A methionine flanked by two arginines sits on a strand of the target, an eRF1 domain-containing protein from Oomycota, at the site where a helical minibinder of 91 residues is modelled. Every structure described here, and every gain, loss or tie, is a computational estimate rather than a measurement.

Target sequence: MKLLKKNISEKDGTGSVSLRAEEPEDMWHVFNLIHKGDTLKTTTVRKVVKEGATGSTSSQRMRMSLALEIDKIDFDPAKCLLRIKGVNVEENPHVRMGASHTTDLELNKDFTLKKNCWDLMSIERIETACNVAKQADVAAVRFHPPSTPS

Starting binder sequence: SLEEREQRERELREAVNEAAEALREGDNEKAERIMDRILQHFDVDAYQLLILIAIATGGDEKLLKFVMKFLILDEKEGMAIVRKALKEANQ

The two are predicted to dock like this:
């Protein structure tokens, strides 16, 4: 699993971690890491309503980033797929606050997980799954991506 | 703060330029990863990202068709938005 970014407050344990599951085993680690009530941010596809000039409406699909407060997690180990149902908790021009959405986490898809409290067990799981000590020793430059999330 | 805003704007510009370079090189997988990260970490939507890439690539239609396909945008509508934005930038 790749650790892309870590921003956890040492003061109160709040914060976020950006990750990518690259192997089937990584998805088991993600399943055990994410919990109901956490916030998951990733890109997804959702239908949005377009208003015409005369007030008529149509719908189209669009790729966008959504931040979901997790309500339900369903893991399919055979497909290496986590199905996340939640509600939008971040202001978005296309999706109202509190709107329900379901998205899938797949291998090689970046996501950001926010917790109100990162406990030691969760931190140790990330370190184990990402092999952070080995990764940091071998690739100090490669471990720190550019200053932008590009 | 003003300094933080200026740094985020510089970071966005750098990310957009990296995506544009990946597109020019034909590294589509890298370009897609960068565009996904821009959508996740900056306050830009699909239309705004399309415009930023258009400016960075000089309006290269082949690259913009790929970007619109990735963003799941209508090609005619997306190109119209790009042409308007480039015209305004040229004034």
């Amino acid at each position: 699993m790749k650790l892309l970014k870590k921003n956890i407050s040492e003061k109160d344990g709040t914060g976020s971690v950006s990750l990518r599951a690259e192997e089937p085993e990584d998805m088991w680690h993600v399943f055990n890491l994410i919990h109901k009530g956490d916030t998951l941010k990733t890109t997804t596809v959702r239908k949005v309503v377009k208003e015409g000039a005369t007030g008529s409406t149509s719908s189209q699909r669009m790729r966008m980033s959504l931040a979901l407060e997790i309500d339900k997690i369903d893991f399919d180990p055979a497909k290496c797929l986590l199905r996340i149902k939640g509600v939008n908790v971040e202001e978005n021009p296309h999706v109202r606050m509190g709107a329900s959405h379901t998205t899938d986490l797949e291998l090689n898809k970046d996501f950001t997980l926010k917790k109100n409290c990162w406990d030691l067990m969760s931190i140790e799981r990330i370190e184990t799954a990402c092999n952070v000590a080995k990764q940091a020793d071998v690739a100090a430059v490669r471990f720190h991506p550019p200053s932008t999330p590009s | 703060s003003l300094e933080e805003r200026e740094q985020r704007e510089r970071e966005l510009r750098e990310a957009v330029n990296e995506a544009a370079e990946a597109l020019r090189e034909g590294d589509n997988e890298k370009a897609e990863r960068i565009m996904d990260r821009i959508l996740q970490h900056f306050d830009v939507d699909a239309y705004q990202l399309l415009i930023l890439i258009a400016i960075a690539t000089g309006g290269d239609e082949k690259l913009l068709k790929f970007v619109m396909k990735f963003l799941i945008l209508d090609e005619k509508e997306g190109m119209a938005i790009v042409r308007k934005a480039l015209k305004e930038a040229n004034q």

That methionine is the target's Met62. The binder's third helix lies against it, the fourth helix hydrogen-bonds to neighboring Arg63, and the second helix meets the target strand carrying Lys41, Thr42 and Thr43.

How is Q40I expected to bind relative to the starting design? Binding is likely impaired. Gln40, on the binder's second helix, rests against the target's Thr42, makes a backbone hydrogen bond to Lys41 and hydrogen-bonds to the backbone of Asp110. An isoleucine side chain cannot supply that last bond, which may be the cost here, but the candidate has no reliable pose to confirm it. The starting design remains the running best.

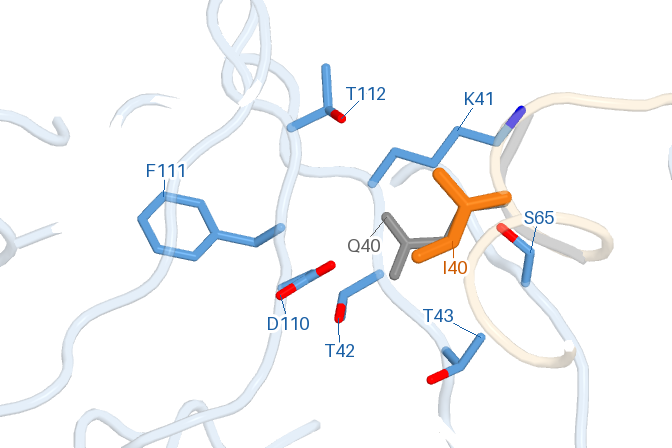
Q40I is laid onto the earlier pose, with the old side chain gray, the new one orange and target residues, including Lys41, Thr42 and Asp110, blue. In every panel, a dashed line is a polar contact in that particular model; the text counts only contacts that most of the models share.

Would A46L be a gain or a loss for predicted binding? A large loss. Ala46, on the binder's third helix, sits against the target's Met62. With leucine, the binder cannot be placed with confidence, suggesting that a spot suited to a methyl group has little room for more. Alanine stays.

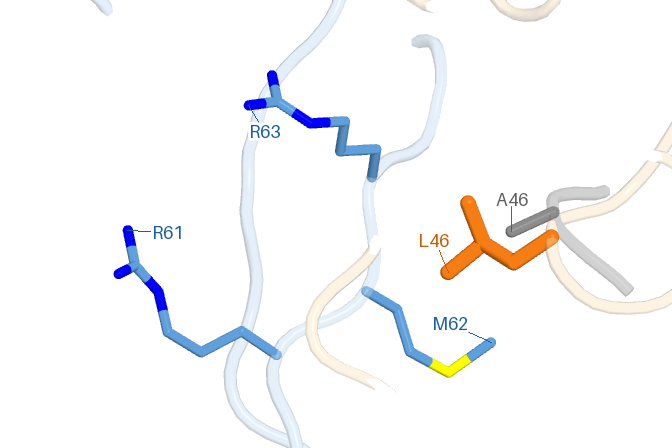
A46L is shown with the target's Arg61, Met62 and Arg63.

Does E14R+E77M strengthen the binder's modelled hold on the target? No, it stays roughly where it was, and neither mutation is kept. Position 14, on the first helix, has no steady target contact with either residue, while position 77, on the fifth, only grazes the target's Gln60 before and after. Elsewhere, binder Arg37 loses its salt bridge to target Asp110, and binder Ala46 its contact with Met62, at no evident net cost.

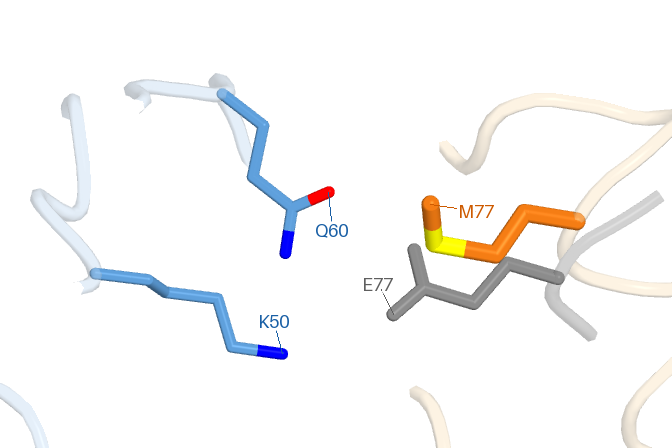
E77M is shown with the target's Lys50 and Gln60.

Is the binder predicted to bind better with R37L+E77W? No, worse, so both are dropped. Leucine on the second helix cannot form Arg37's salt bridge with the target's Asp110, and tryptophan adds bulk where Glu77 brushes the target's Gln60. With no dependable pose and two mutations at once, the loss cannot be assigned to either.

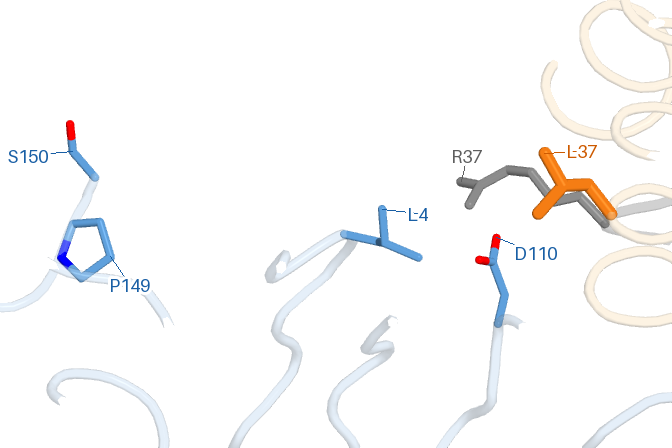
R37L is shown with the target's Leu4, Asp110, Pro149 and Ser150.

If F70H+I72V were adopted, would it be worth keeping? Yes, predicted binding improves, and this candidate becomes the running best. On the fourth helix, His70 keeps phenylalanine's packing and backbone hydrogen bond with the target's Arg63. In the following loop, the smaller Val72 retains isoleucine's contacts with the target's Val45 and Arg61 and adds Met62. A snugger fit may explain the gain, though neither mutation is tested alone. Meanwhile, the target's Asp110 loses both its salt bridge with binder Arg37 and its hydrogen bond with binder Gln40.

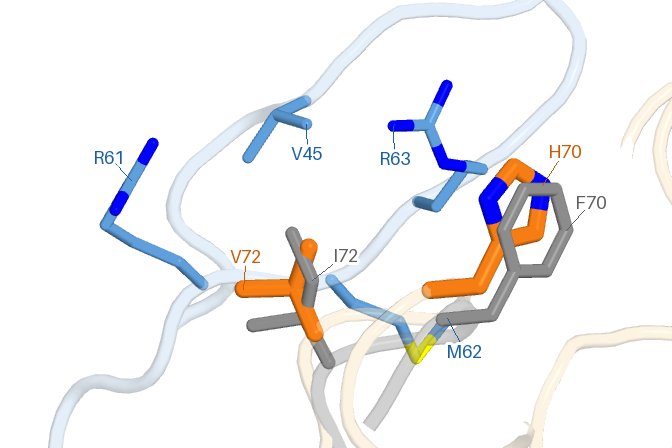
F70H+I72V is shown with the target's Val45, Arg61, Met62 and Arg63.

If Q40I went into this new running best, would the complex be more or less stable? More stable, by prediction, and the mutation is carried forward. Here Gln40 lies against the target's Thr42, Thr43 and Ser65. Ile40 keeps the backbone hydrogen bond to Lys41 and nestles against Lys41, Thr42, Thr43 and Asp110, its branched hydrocarbon suiting the threonine methyl groups. The same mutation hurts the starting design. Plausibly, glutamine is easier to replace once its bond to the Asp110 backbone is already gone.

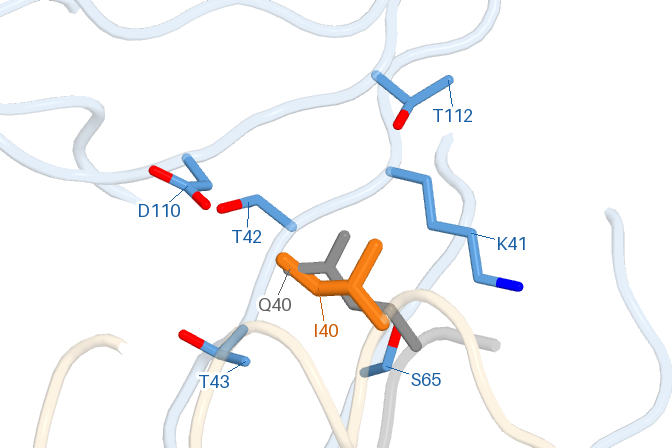
Q40I is shown with target residues including Lys41, Thr42, Thr43 and Asp110.

What is the expected outcome of I40E relative to the running best? Binding is likely much impaired. Of isoleucine's four packing partners on the target, glutamate keeps only Lys41, and the backbone hydrogen bond disappears. The binder shifts, parting its Leu39 from the target's Thr43 and its Val72 from Met62. A carboxylate probably fits poorly in a packed spot beside the acidic Asp110. Ile40 stays.

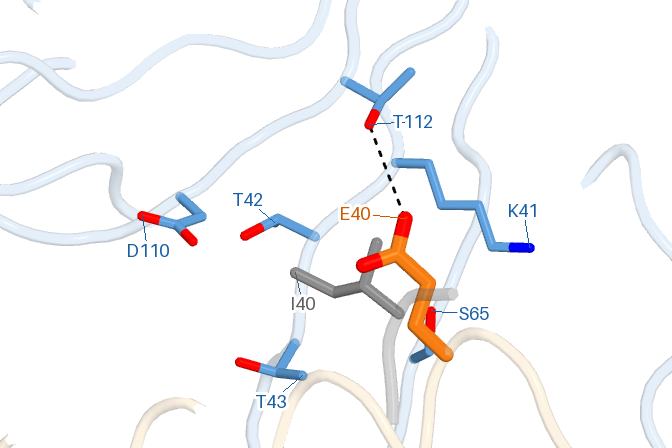
I40E is shown with target residues including Lys41, Thr42, Thr43 and Asp110.

Would D45H count as a gain or a loss for binding? A large predicted loss, so it is not kept. Asp45, in the loop before the binder's third helix, hydrogen-bonds to the target's His94 in the starting design but only skims it in the running best. His45 instead brushes the target's Gln60, with the binder docked differently. Such faint contacts do not explain so large an effect.

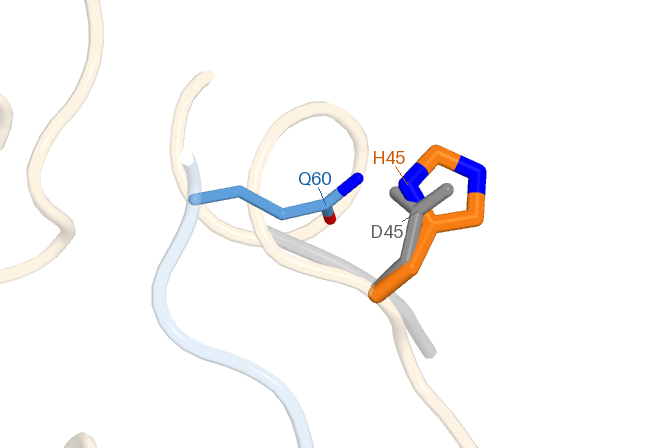
D45H is shown with the target's Gln60, the old binder laid onto the new pose.

Does H70F+V72E strengthen how the binder holds the target? No, predicted binding gets weaker, and the pair is set aside. The binder takes another pose, in which the restored Phe70 meets the target's Arg61 instead of Arg63. Glu72 leaves valine's patch of Val45, Arg61 and Met62, lying against the target's Lys47 and Gln60, with a salt bridge to Lys47 and a backbone hydrogen bond to Ser59. These new polar contacts apparently do not repay the loss of the original fit.

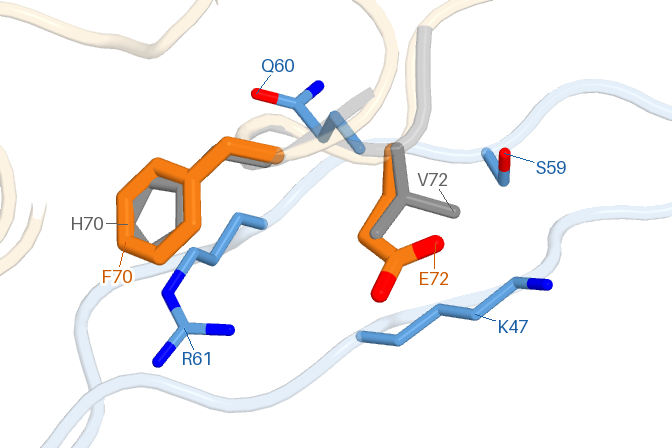
H70F+V72E is shown with the target's Lys47, Ser59, Gln60 and Arg61, the old binder laid onto the new pose.

Is the binder expected to bind better with H41D? Yes, better, and this candidate becomes the running best. His41, on the second helix, makes only glancing contact with the target's Ser18 and Thr112, and Asp41 has no steady target partner. The contacts therefore leave the gain unexplained, although a negative charge might suit a site rich in lysine and arginine.

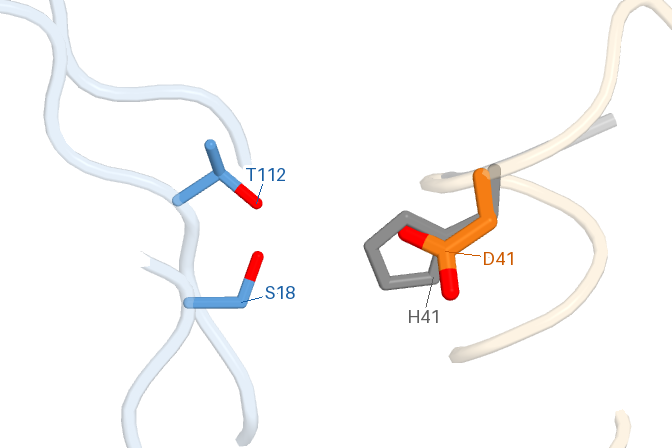
H41D is shown with the target's Ser18 and Thr112.

Would R13Q be worth keeping for binding purposes? Not especially: predicted binding barely changes, and Arg13 stays. Neither arginine nor glutamine at this first-helix position makes lasting contact with the target, which is consistent with a neutral result.

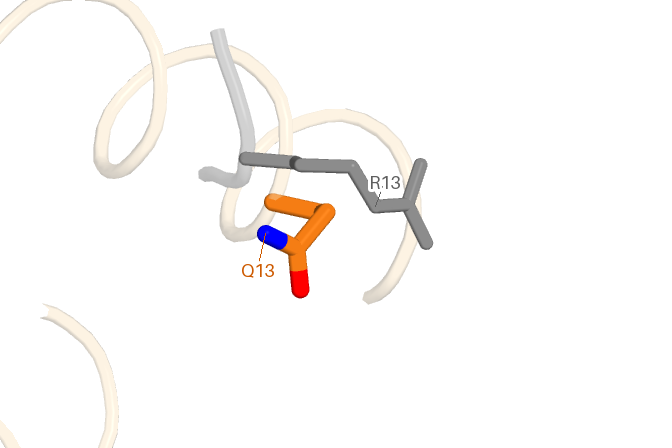
R13Q is shown with no target residue close enough to be drawn.

With Y47D+V72T in the binder, would the complex be more or less stable? Far less stable, by prediction, and neither mutation is retained. Tyr47, on the third helix, hydrogen-bonds to the target's Gln60 and leans on Met62, which binder Val72 also touches. Aspartate removes the aromatic ring, and threonine swaps one of valine's methyl groups for a hydroxyl. Both plausibly reduce the nonpolar cover around Met62, but no trustworthy pose emerges and their effects cannot be separated.

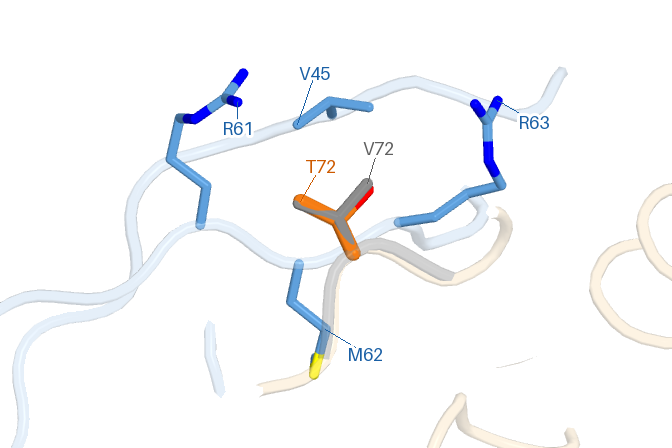
V72T is laid onto the earlier pose beside the target's Val45, Arg61, Met62 and Arg63.

How is V72P expected to compare with the running best? Binding is likely to be severely impaired. Pro72 still touches the target's Val45 and Arg61 but loses Met62. That alone may not account for the drop, since the starting Ile72 also lacks this contact. Proline restricts the backbone too, and might strain the loop beside binder Leu71, whose backbone pairs with that of the target's Arg63. Valine stays.

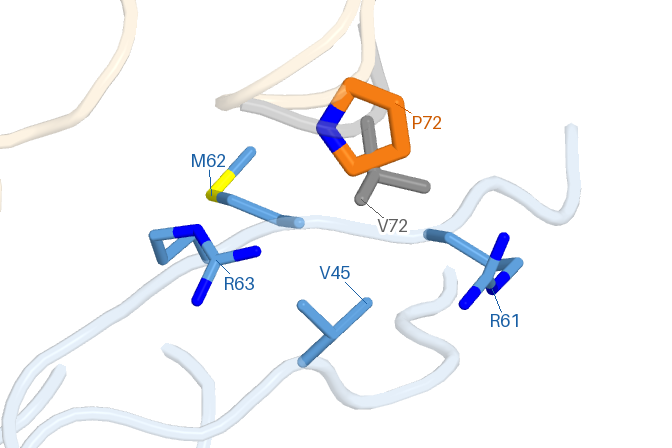
V72P is shown with the target's Val45, Arg61, Met62 and Arg63.

Would L39Q be a gain or a loss for modelled binding? A large loss, so leucine is retained. Leu39, on the second helix, fits against the target's Thr43 and Arg63, both of which offer some hydrocarbon surface. Glutamine's polar amide is probably a poor substitute there, though the candidate yields no reliable pose to inspect.

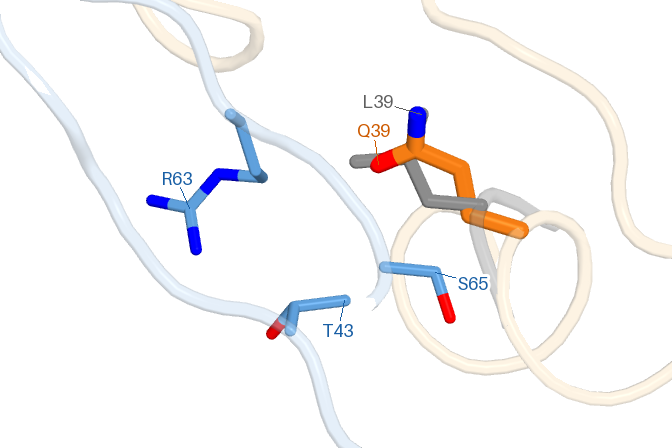
L39Q is shown with the target's Thr43, Arg63 and Ser65.

Does R37E strengthen the binder's predicted grip? No, it gets weaker. By now Arg37, on the second helix, only grazes the target's Asp110. Glu37 forms a salt bridge with the target's Arg20, and binder Asp41 gains one with target Lys5, but the mutation also puts a negative charge near Asp110. That repulsion may outweigh both new pairings. Arg37 stays.

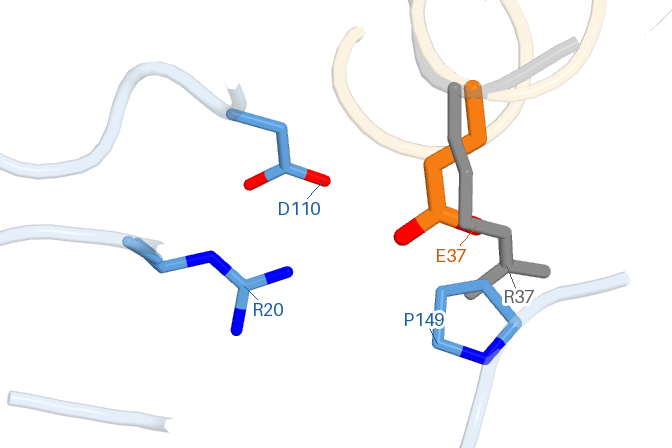
R37E is shown with the target's Arg20, Asp110 and Pro149.

Is the binder computed to bind better with L39F? No, worse. Phe39 keeps leucine's contacts with the target's Thr43 and Arg63, reaches Met64 and adds a backbone hydrogen bond to Ser65. These extra contacts do not explain the decline, though the rigid ring may fit less comfortably. The penalty is milder than with glutamine, consistent with a preference for nonpolar side chains, but Leu39 remains.

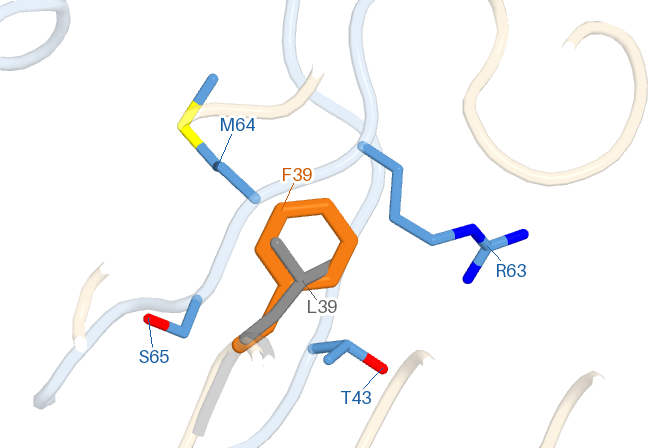
L39F is shown with the target's Thr43, Arg63, Met64 and Ser65.

If I40Y were adopted, would it be worth keeping? No, predicted binding declines sharply. Tyr40 touches only the target's Lys41, giving up the backbone hydrogen bond and the packing on Thr42, Thr43 and Asp110. Binder Glu77 also loses a salt bridge with target Lys50. The ring is probably too large for the space isoleucine fills.

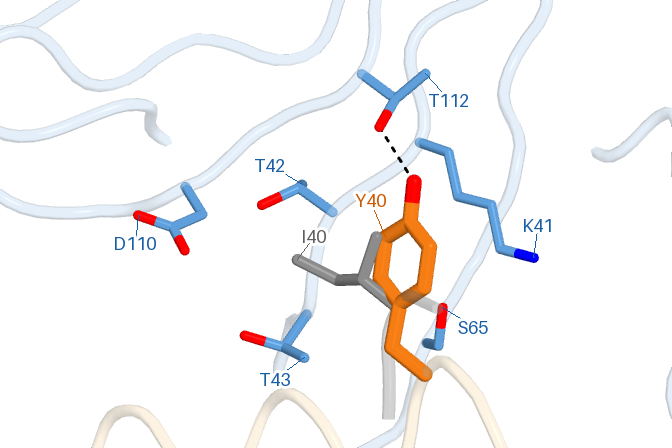
I40Y is shown with target residues including Lys41, Thr42, Thr43 and Asp110.

The best design overall carries Q40I+H41D+F70H+I72V. It is predicted to bind far better than the starting design, and its interface is modelled with confidence.

Final binder sequence: SLEEREQRERELREAVNEAAEALREGDNEKAERIMDRILIDFDVDAYQLLILIAIATGGDEKLLKFVMKHLVLDEKEGMAIVRKALKEANQ

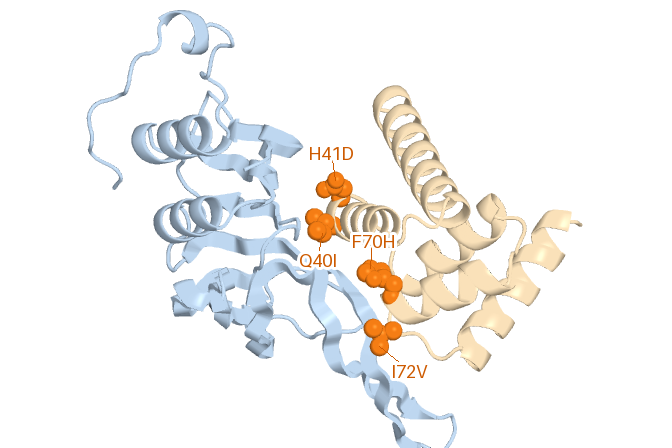
The whole final complex is shown with the target pale blue, the binder pale orange and the side chains that differ from the start as orange spheres.

Against this target, the predictions favor closely fitted nonpolar side chains on two patches. Around the target's Met62, the binder places a small Ala46, an aromatic Tyr47 that also bonds to Gln60, a compact Val72 and the adjacent Leu73. Over the target's Thr42 and Thr43, the favored residues are the medium-sized aliphatics Leu39 and Ile40, with isoleucine helping only after F70H+I72V is in place. Polar links frame these patches: backbone hydrogen bonds from binder His70 and Leu71 to target Arg63, a hydrogen bond from binder Asp36 to Thr43, and a salt bridge from binder Glu77 to Lys50.

The predictions also favor aspartate at binder positions 41 and 45, for reasons direct contacts do not reveal. They argue against extra bulk at 46, aromatic rings at 39 or 40, glutamine at 39, glutamate at 37 or 40, and proline at 72. Added contacts do not guarantee better predicted binding, and a mutation's value can depend on the design that receives it.